The starting design is a 63-residue minibinder with three helices, and it lies with its first helix along the target, a DUF1840 domain-containing protein. All structures and binding effects here come from computation rather than measurement.

Target sequence: MLVTFKSHASADVIMFGDAAKKLVGILGKDPADAKGIVTVQQLPEAIARLKAAIEEERARQAELERQRSHADEEAEKEAGNTGMAAPVGLAQRAWPLLAMLEESLREETPVVWGV

Starting binder: SEERIFIENYLYRYNMFMKEAHKKGISQEEGRRLFEEYMRRYIAPNPKLPKRARKILMKELNR

Predicted complex (target, then binder):
């Protein structure tokens, strides 16, 4: 299942529904709702929440990477684990949404999803 | 799964590409067409690409 985030200020942002639910919760909205909105008034807090969550995730992933061996990293590269086969992190999925929220704040328009 | 990872990477690149296209005033329909050609020619020429995942994406994005 795919979920689409929409704003008059931005191109659509599309992701898997479980990833979308996680981000919706971070924004301070109910992940169980099929449809949702971040109003213009709510955008500053939503942006701050998402920025904080991205930084926390990057720190956690960096710590996990320090625990992995160099041999594991080399094996992944040799197996073609770059590009289209590499796992996509939370921060990568969240970046386009953060940009949409920031553009929407600038243009004073809400962000909606599930529509 | 291998299909899920491919779809997530496709969508990440799609979201970033379409944001740039929007800034240039390119319509969503034309942007989607340009992105599909860009992916085919430059990002995913590898014949190991999951055909099923690509088929699922084309169906969902053309709805």

Early in helix 1, binder R4 and E8 form salt bridges with target D18 and R93 beside target F16, while several binder side chains surround target M84. Binder N9 and N15 hydrogen-bond to the target backbone, and binder H22 rests on the target's A9–A11 loop. Each step makes swaps in the parent sequence, the best design so far. Residues belong to the binder unless marked as the target's.

True or false: would R4->K, R13->Y and K51->E together outperform the starting design?

Result: False, they are predicted to underperform. K4 keeps arginine's contacts with target F16 and D18, but Y13 gives up target M84, and E8 leaves target V88. Position 51 has no lasting contact either way. The lost packing may explain the decline.

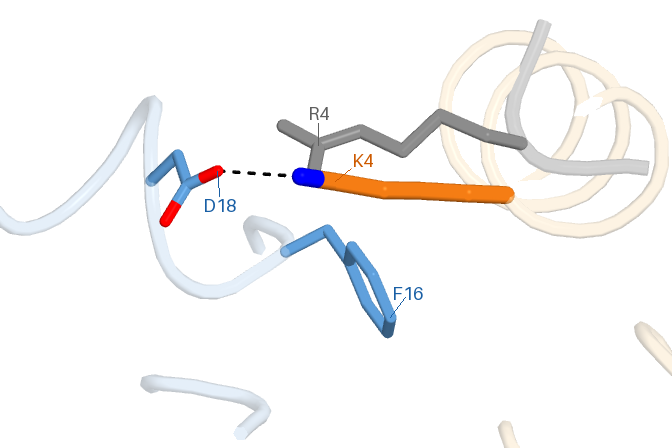
R4->K is shown beside target F16 and D18, with the old side chain gray, the new one orange and target residues blue. The close-ups each come from a single predicted structure, whose polar contacts are dashed; only those that persist from model to model count as bonds in the text.

How does Y12->W alter the interaction with the target?

Result: Predicted binding is about the same, so the parent sequence stays. Y12, midway along helix 1, lies against target Q92. Tryptophan keeps that contact, reaches target V88 and hydrogen-bonds to the target Q92 backbone, but these additions bring no clear benefit.

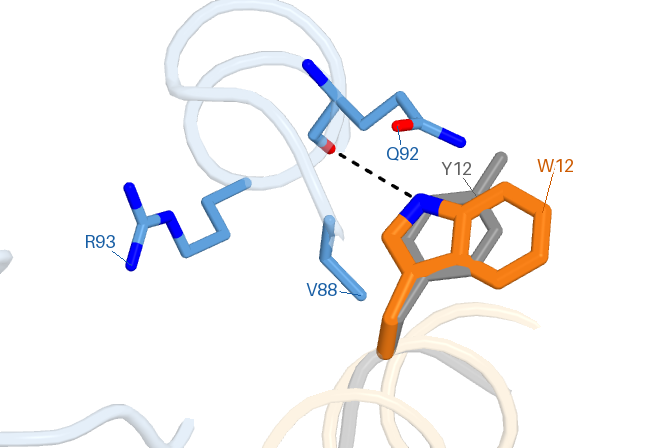
Y12->W is shown with target V88, Q92 and R93.

Before R4->H, L11->E and N15->Y go on the order sheet, do they hurt binding?

Result: Yes, predicted binding suffers, and the variant cannot be placed reliably. In the parent sequence, R4 pairs with target D18, L11 covers target I14 and M15, and N15 bonds to the target I14 backbone. Losing a salt bridge, burying a charge or crowding a backbone contact could each be responsible.

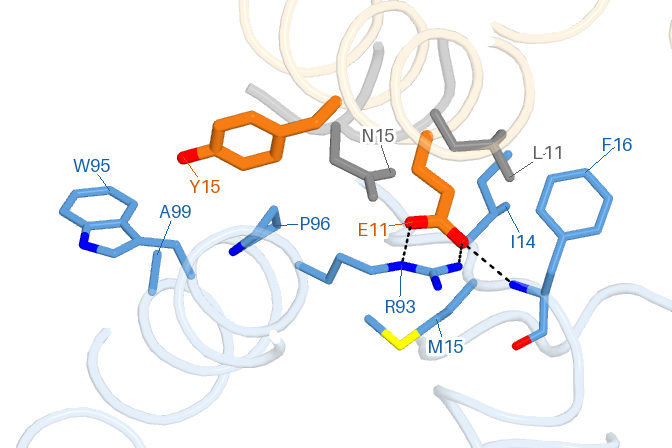
L11->E and N15->Y appear near target I14, M15, F16 and P96.

Does R4->K alone weaken or strengthen binding?

Result: Neither; predicted binding is steady, and R4 stays. Lysine likewise offers a long stem to target F16 and a positive tip to target D18. This suggests that the first step's loss involves its other swaps.

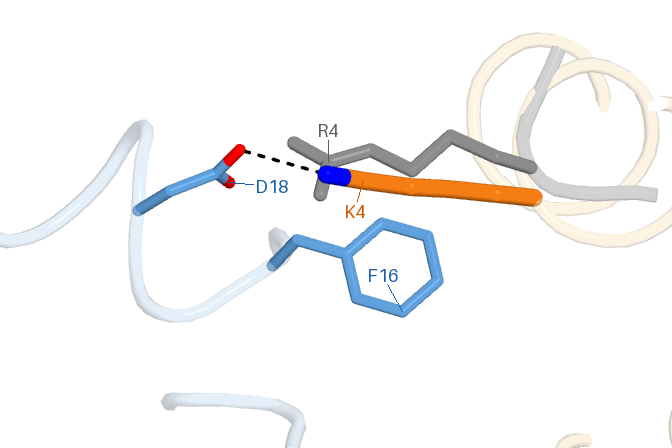
R4->K sits beside target F16 and D18.

If we make H22->F, I56->M and M58->E, do we lose affinity?

Result: No, we gain predicted affinity, and all three enter the parent sequence. F22 covers target A9, S10 and A11 as histidine does, but with a less polar ring. On helix 3, M56 reaches target L2 and F16, which I56 does not, while position 58 stays out of contact. E60 also gains a hydrogen bond to target T4, though K19 loses its salt bridge to target E103. Better nonpolar packing plausibly helps at either site.

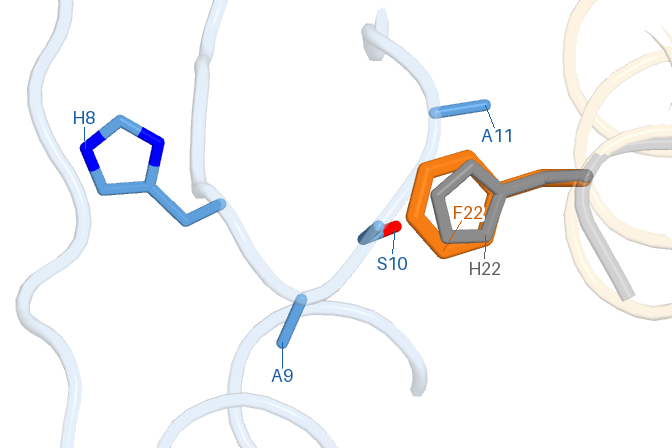
H22->F is shown along target H8, A9, S10 and A11.

If E8->D, Y12->W and E36->Q go into the binder, is the complex more or less stable?

Result: About equally stable in the model, so none is kept. D8 preserves the salt bridge to target R93. W12 adds a bond to the target Q92 backbone but lacks the contact Y12 now makes with target P96. Position 36 lies off the interface. Helix 3 loses contacts with target F16 and T4, so gains and losses may cancel.

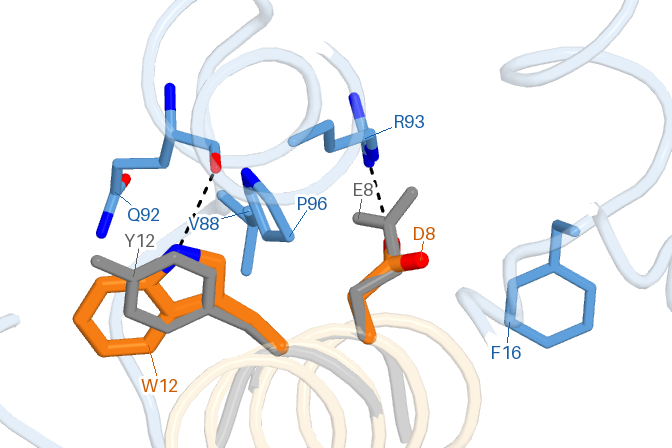
E8->D and Y12->W appear with target F16, V88, Q92, R93 and P96.

True or false: would R4->Y, M18->S and F22->R beat the parent sequence?

Result: False, weaker binding is predicted. Y4 still touches target F16 but cannot form the salt bridge to target D18. R22 trades packing against target A9 for backbone hydrogen bonds to target H8 and S10, while position 18 only grazes that loop before and after. M56 also loses target L2 and F16, leaving several possible causes.

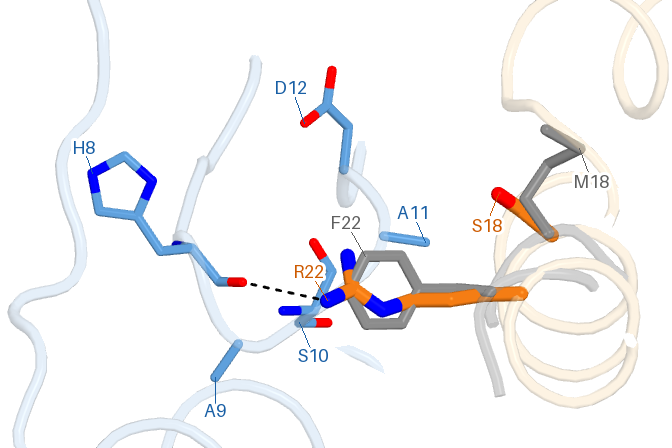
F22->R and M18->S are shown with target H8 through D12.

How do I7->K, Y12->K and N15->H alter the interaction?

Result: The predicted interaction is greatly diminished, with no dependable bound arrangement. In the parent sequence, I7 meets target F16, Y12 meets target Q92 and P96, and N15 fits against target V13 and P96. Lysines probably suit these largely nonpolar contacts poorly, and histidine may miss asparagine's backbone bond.

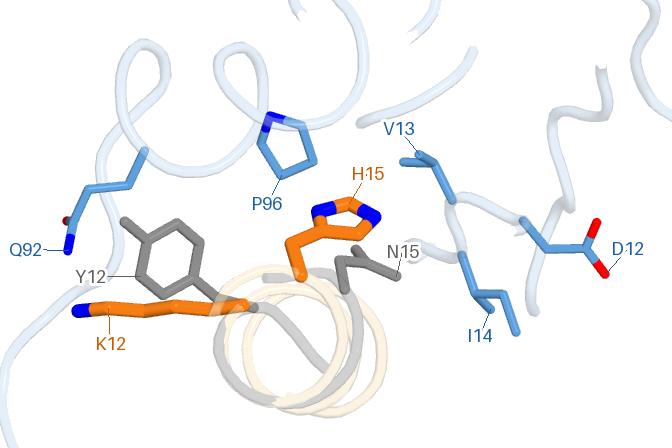
N15->H and Y12->K, laid onto the earlier design's pose, appear near target V13, I14, Q92 and P96.

Before we order E8->D, Y38->K and R63->K, do they hurt binding?

Result: No, they are predicted to help, and all three carry forward. The shorter D8 keeps glutamate's contacts with target F16, V88 and R93. Position 38 on helix 2 makes no lasting contact, and terminal position 63 only brushes the target. Elsewhere, I5, Y10 and M16 pick up target P87, M84 and W95 respectively. Helix 1 may sit more snugly, but no single swap can take the credit.

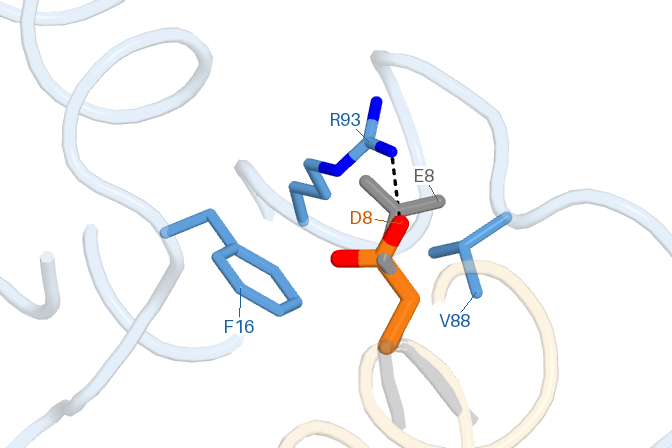
E8->D is shown with target F16, V88 and R93.

Does F22->H weaken or strengthen binding?

Result: It weakens predicted binding. Histidine keeps target S10 and A11 but loses target A9, and Y42 slips off target M84. This lone swap supports a real role for F22, probably because its more hydrophobic ring suits the loop's alanines.

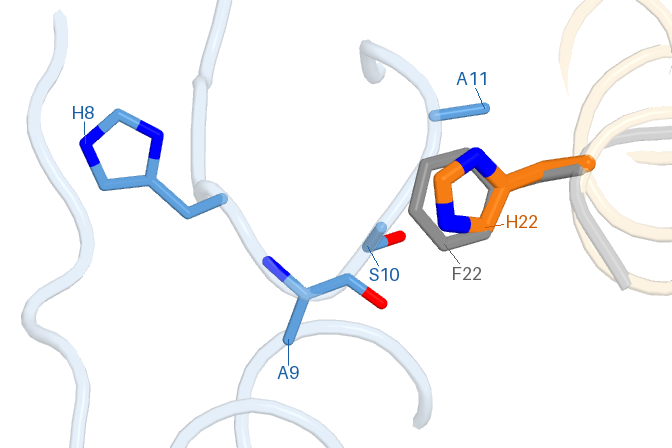
F22->H lies beside target H8, A9, S10 and A11.

If we make F6->L, Y12->L and K63->R, do we lose affinity?

Result: Yes, predicted affinity falls. L6 still meets target M84, although Y10 no longer does. L12 keeps target Q92 but misses target P96, and position 63 loses a faint touch on target L2. Leucines may cover this surface less fully than aromatic rings.

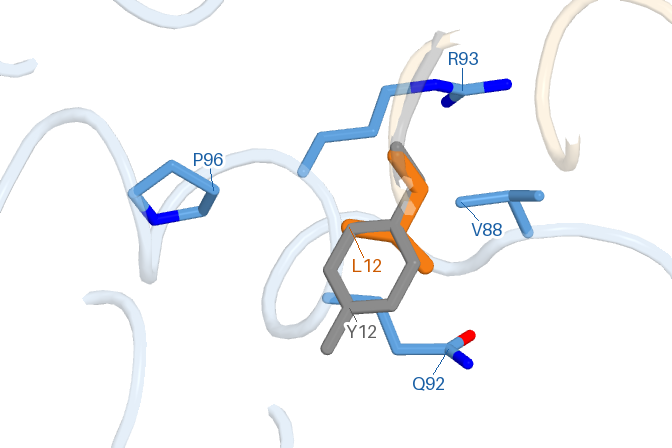
Y12->L is shown with target V88, Q92, R93 and P96.

With N9->L, L11->H and F22->D, is the complex more or less stable?

Result: Far less stable by prediction, and its geometry is uncertain. Leucine's side chain cannot reproduce N9's hydrogen bonds to the backbone of target M84 and A86. The other swaps put polar groups where L11 meets target M15 and F22 covers the target loop. All three mismatches could contribute.

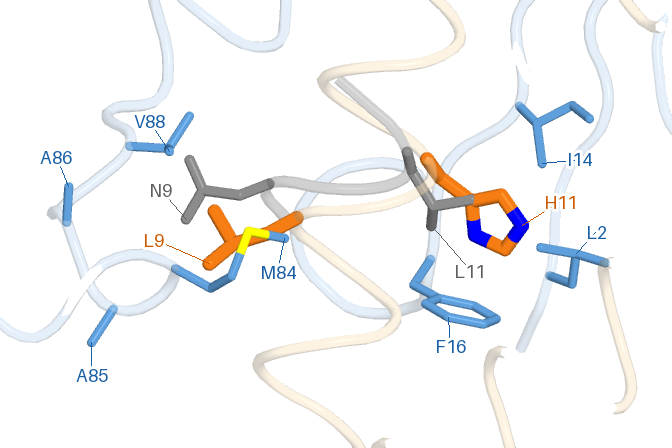
N9->L and L11->H appear near target I14, F16, M84, A86 and V88.

True or false: would F22->L, E60->D and L61->E outperform the parent sequence?

Result: False, they are predicted to bind far more weakly. L22 touches only A11 of the target loop. On helix 3, D60 keeps the hydrogen bond to target T4 but loses glutamate's packing against target L2 and I14, and E61 loses leucine's contact with target I14. Shorter or charged side chains apparently leave these nonpolar surfaces less covered.

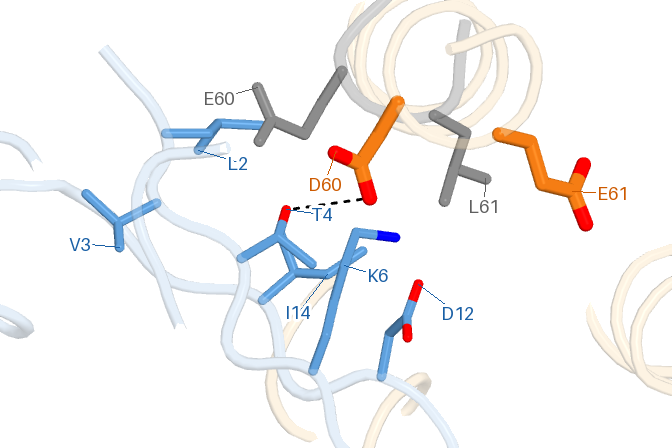
E60->D and L61->E are shown near target L2, T4 and I14.

How do R4->M, I5->M and Y14->V alter the interaction?

Result: The modelled interaction is sharply diminished, and the binder shifts. M4 keeps target F16 but has no charge for target D18. Where I5 nestles against target A85, A86 and P87, M5 merely skims the proline. V14 loses a marginal contact with target I14. New contacts from K19 and Q28 evidently fail to compensate.

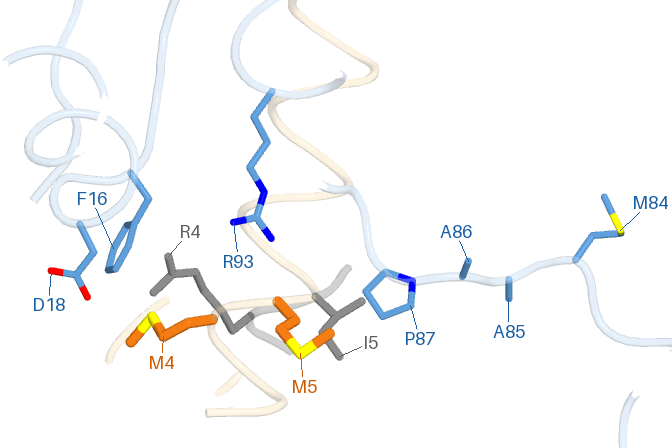
I5->M and R4->M appear with target F16, D18 and M84 through P87.

Before Y12->W goes on the order sheet for the current parent sequence, does it hurt binding?

Result: No, it helps predicted binding and is carried forward. W12 keeps tyrosine's packing against target Q92 and P96 and adds a hydrogen bond to the target Q92 backbone, as its ring NH allows. In both earlier ties, tryptophan lacks the contact with target P96, so its benefit may depend on making the bond and that contact together.

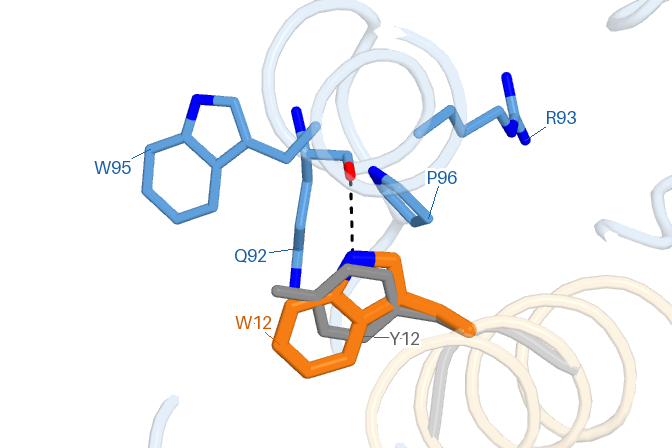
Y12->W is shown with target Q92, R93, W95 and P96.

Do E2->K, R54->E and K55->E weaken or strengthen binding?

Result: They weaken computed binding. None of these positions, on helices 1 and 3, holds a target contact before or after. Y10 loses target M84, but the contacts offer no direct explanation.

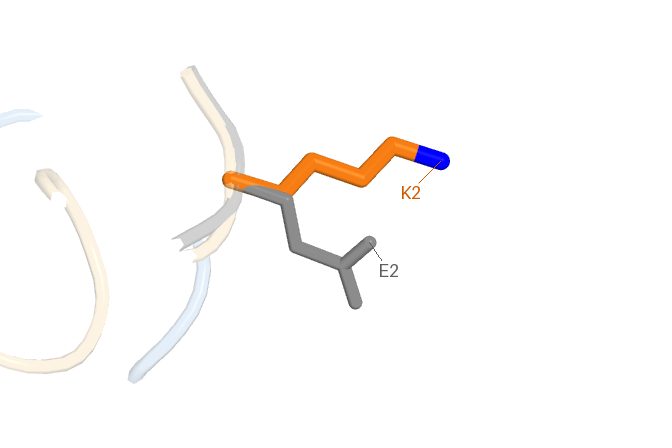
E2->K is shown with no target residue near enough to draw.

If we make R4->Y, F6->I and M56->V, do we lose affinity?

Result: Yes, predicted affinity falls steeply. Y4 replaces the salt bridge to target D18 with a hydrogen bond. I6 hardly reaches target M84, V56 loses target L2 and F16, and I5 comes away from target A85 through P87. The smaller branched side chains probably lack the reach of phenylalanine and methionine.

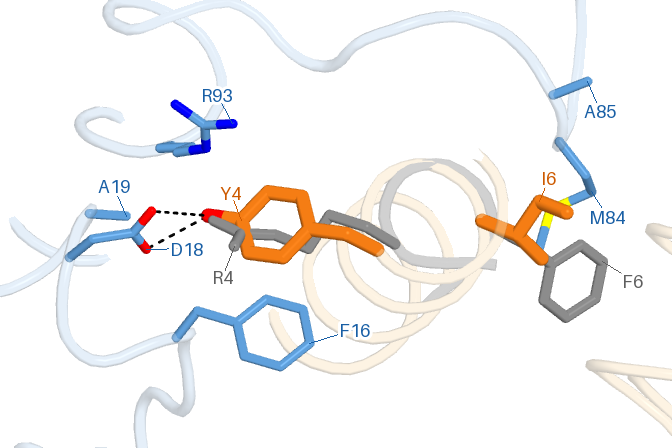
R4->Y and F6->I appear near target F16, D18 and M84.

If D8->G goes into the binder, is the complex more or less stable?

Result: Much less stable in the model. Glycine loses the salt bridge to target R93 and most of the packing against target F16 and V88, and M56 and E60 also shed contacts. Since aspartate and glutamate both serve here, an acidic side chain seems important, though glycine may also loosen the helix.

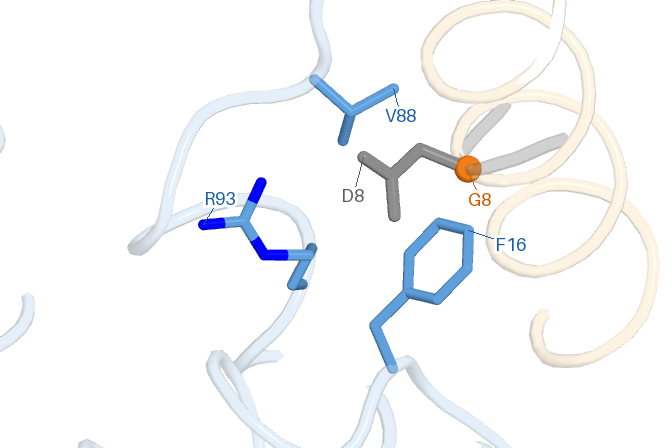
D8->G is shown with target F16, V88 and R93.

True or false: would I5->M, Y10->W and K19->I outperform the parent sequence?

Result: False, far weaker binding is predicted. W10 keeps target M84, and I19 keeps target A99 while adding target P96. M5, however, only grazes the target A85–P87 stretch that isoleucine fits against. Both variants containing M5 fare badly, which casts suspicion on it without isolating it.

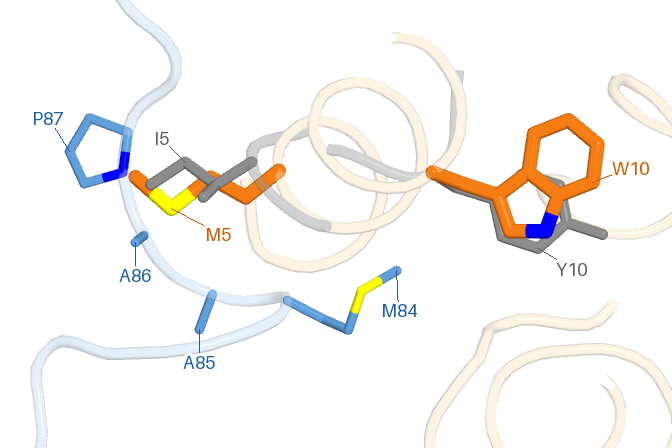
I5->M and Y10->W appear with target M84, A85, A86 and P87.

The best design overall carries E8->D, Y12->W, H22->F, Y38->K, I56->M, M58->E and R63->K, and is predicted to bind far better than the start.

Final binder: SEERIFIDNYLWRYNMFMKEAFKKGISQEEGRRLFEEKMRRYIAPNPKLPKRARKMLEKELNK

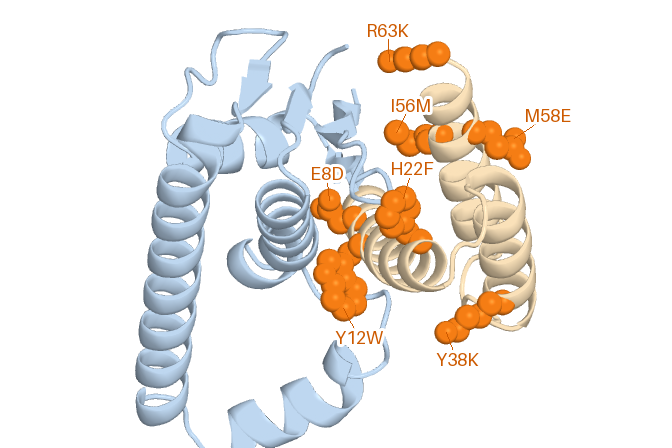
The final complex shows the target in pale blue and the binder in pale orange, with side chains that differ from the start as orange spheres.

Against this target, the predictions favor a largely nonpolar face on helix 1 with a few well-placed polar groups. Single swaps give the clearest evidence: an acid at position 8 for target R93, phenylalanine at 22 for the target A9–A11 loop, and tryptophan at 12 when it reaches both target Q92 and P96. Either arginine or lysine at 4 serves target D18.

Combined swaps suggest, less firmly, keeping I5 against target A85–P87, F6 and R13 against target M84, I7 and L11 around target F16, and N9 and N15 for backbone hydrogen bonds. On helix 3, they favor the reach of M56, E60 and L61 across target L2, I14 and F16. The predictions disfavor new charges on nonpolar contacts, smaller side chains at these packing positions, and the loss of either salt bridge flanking target F16.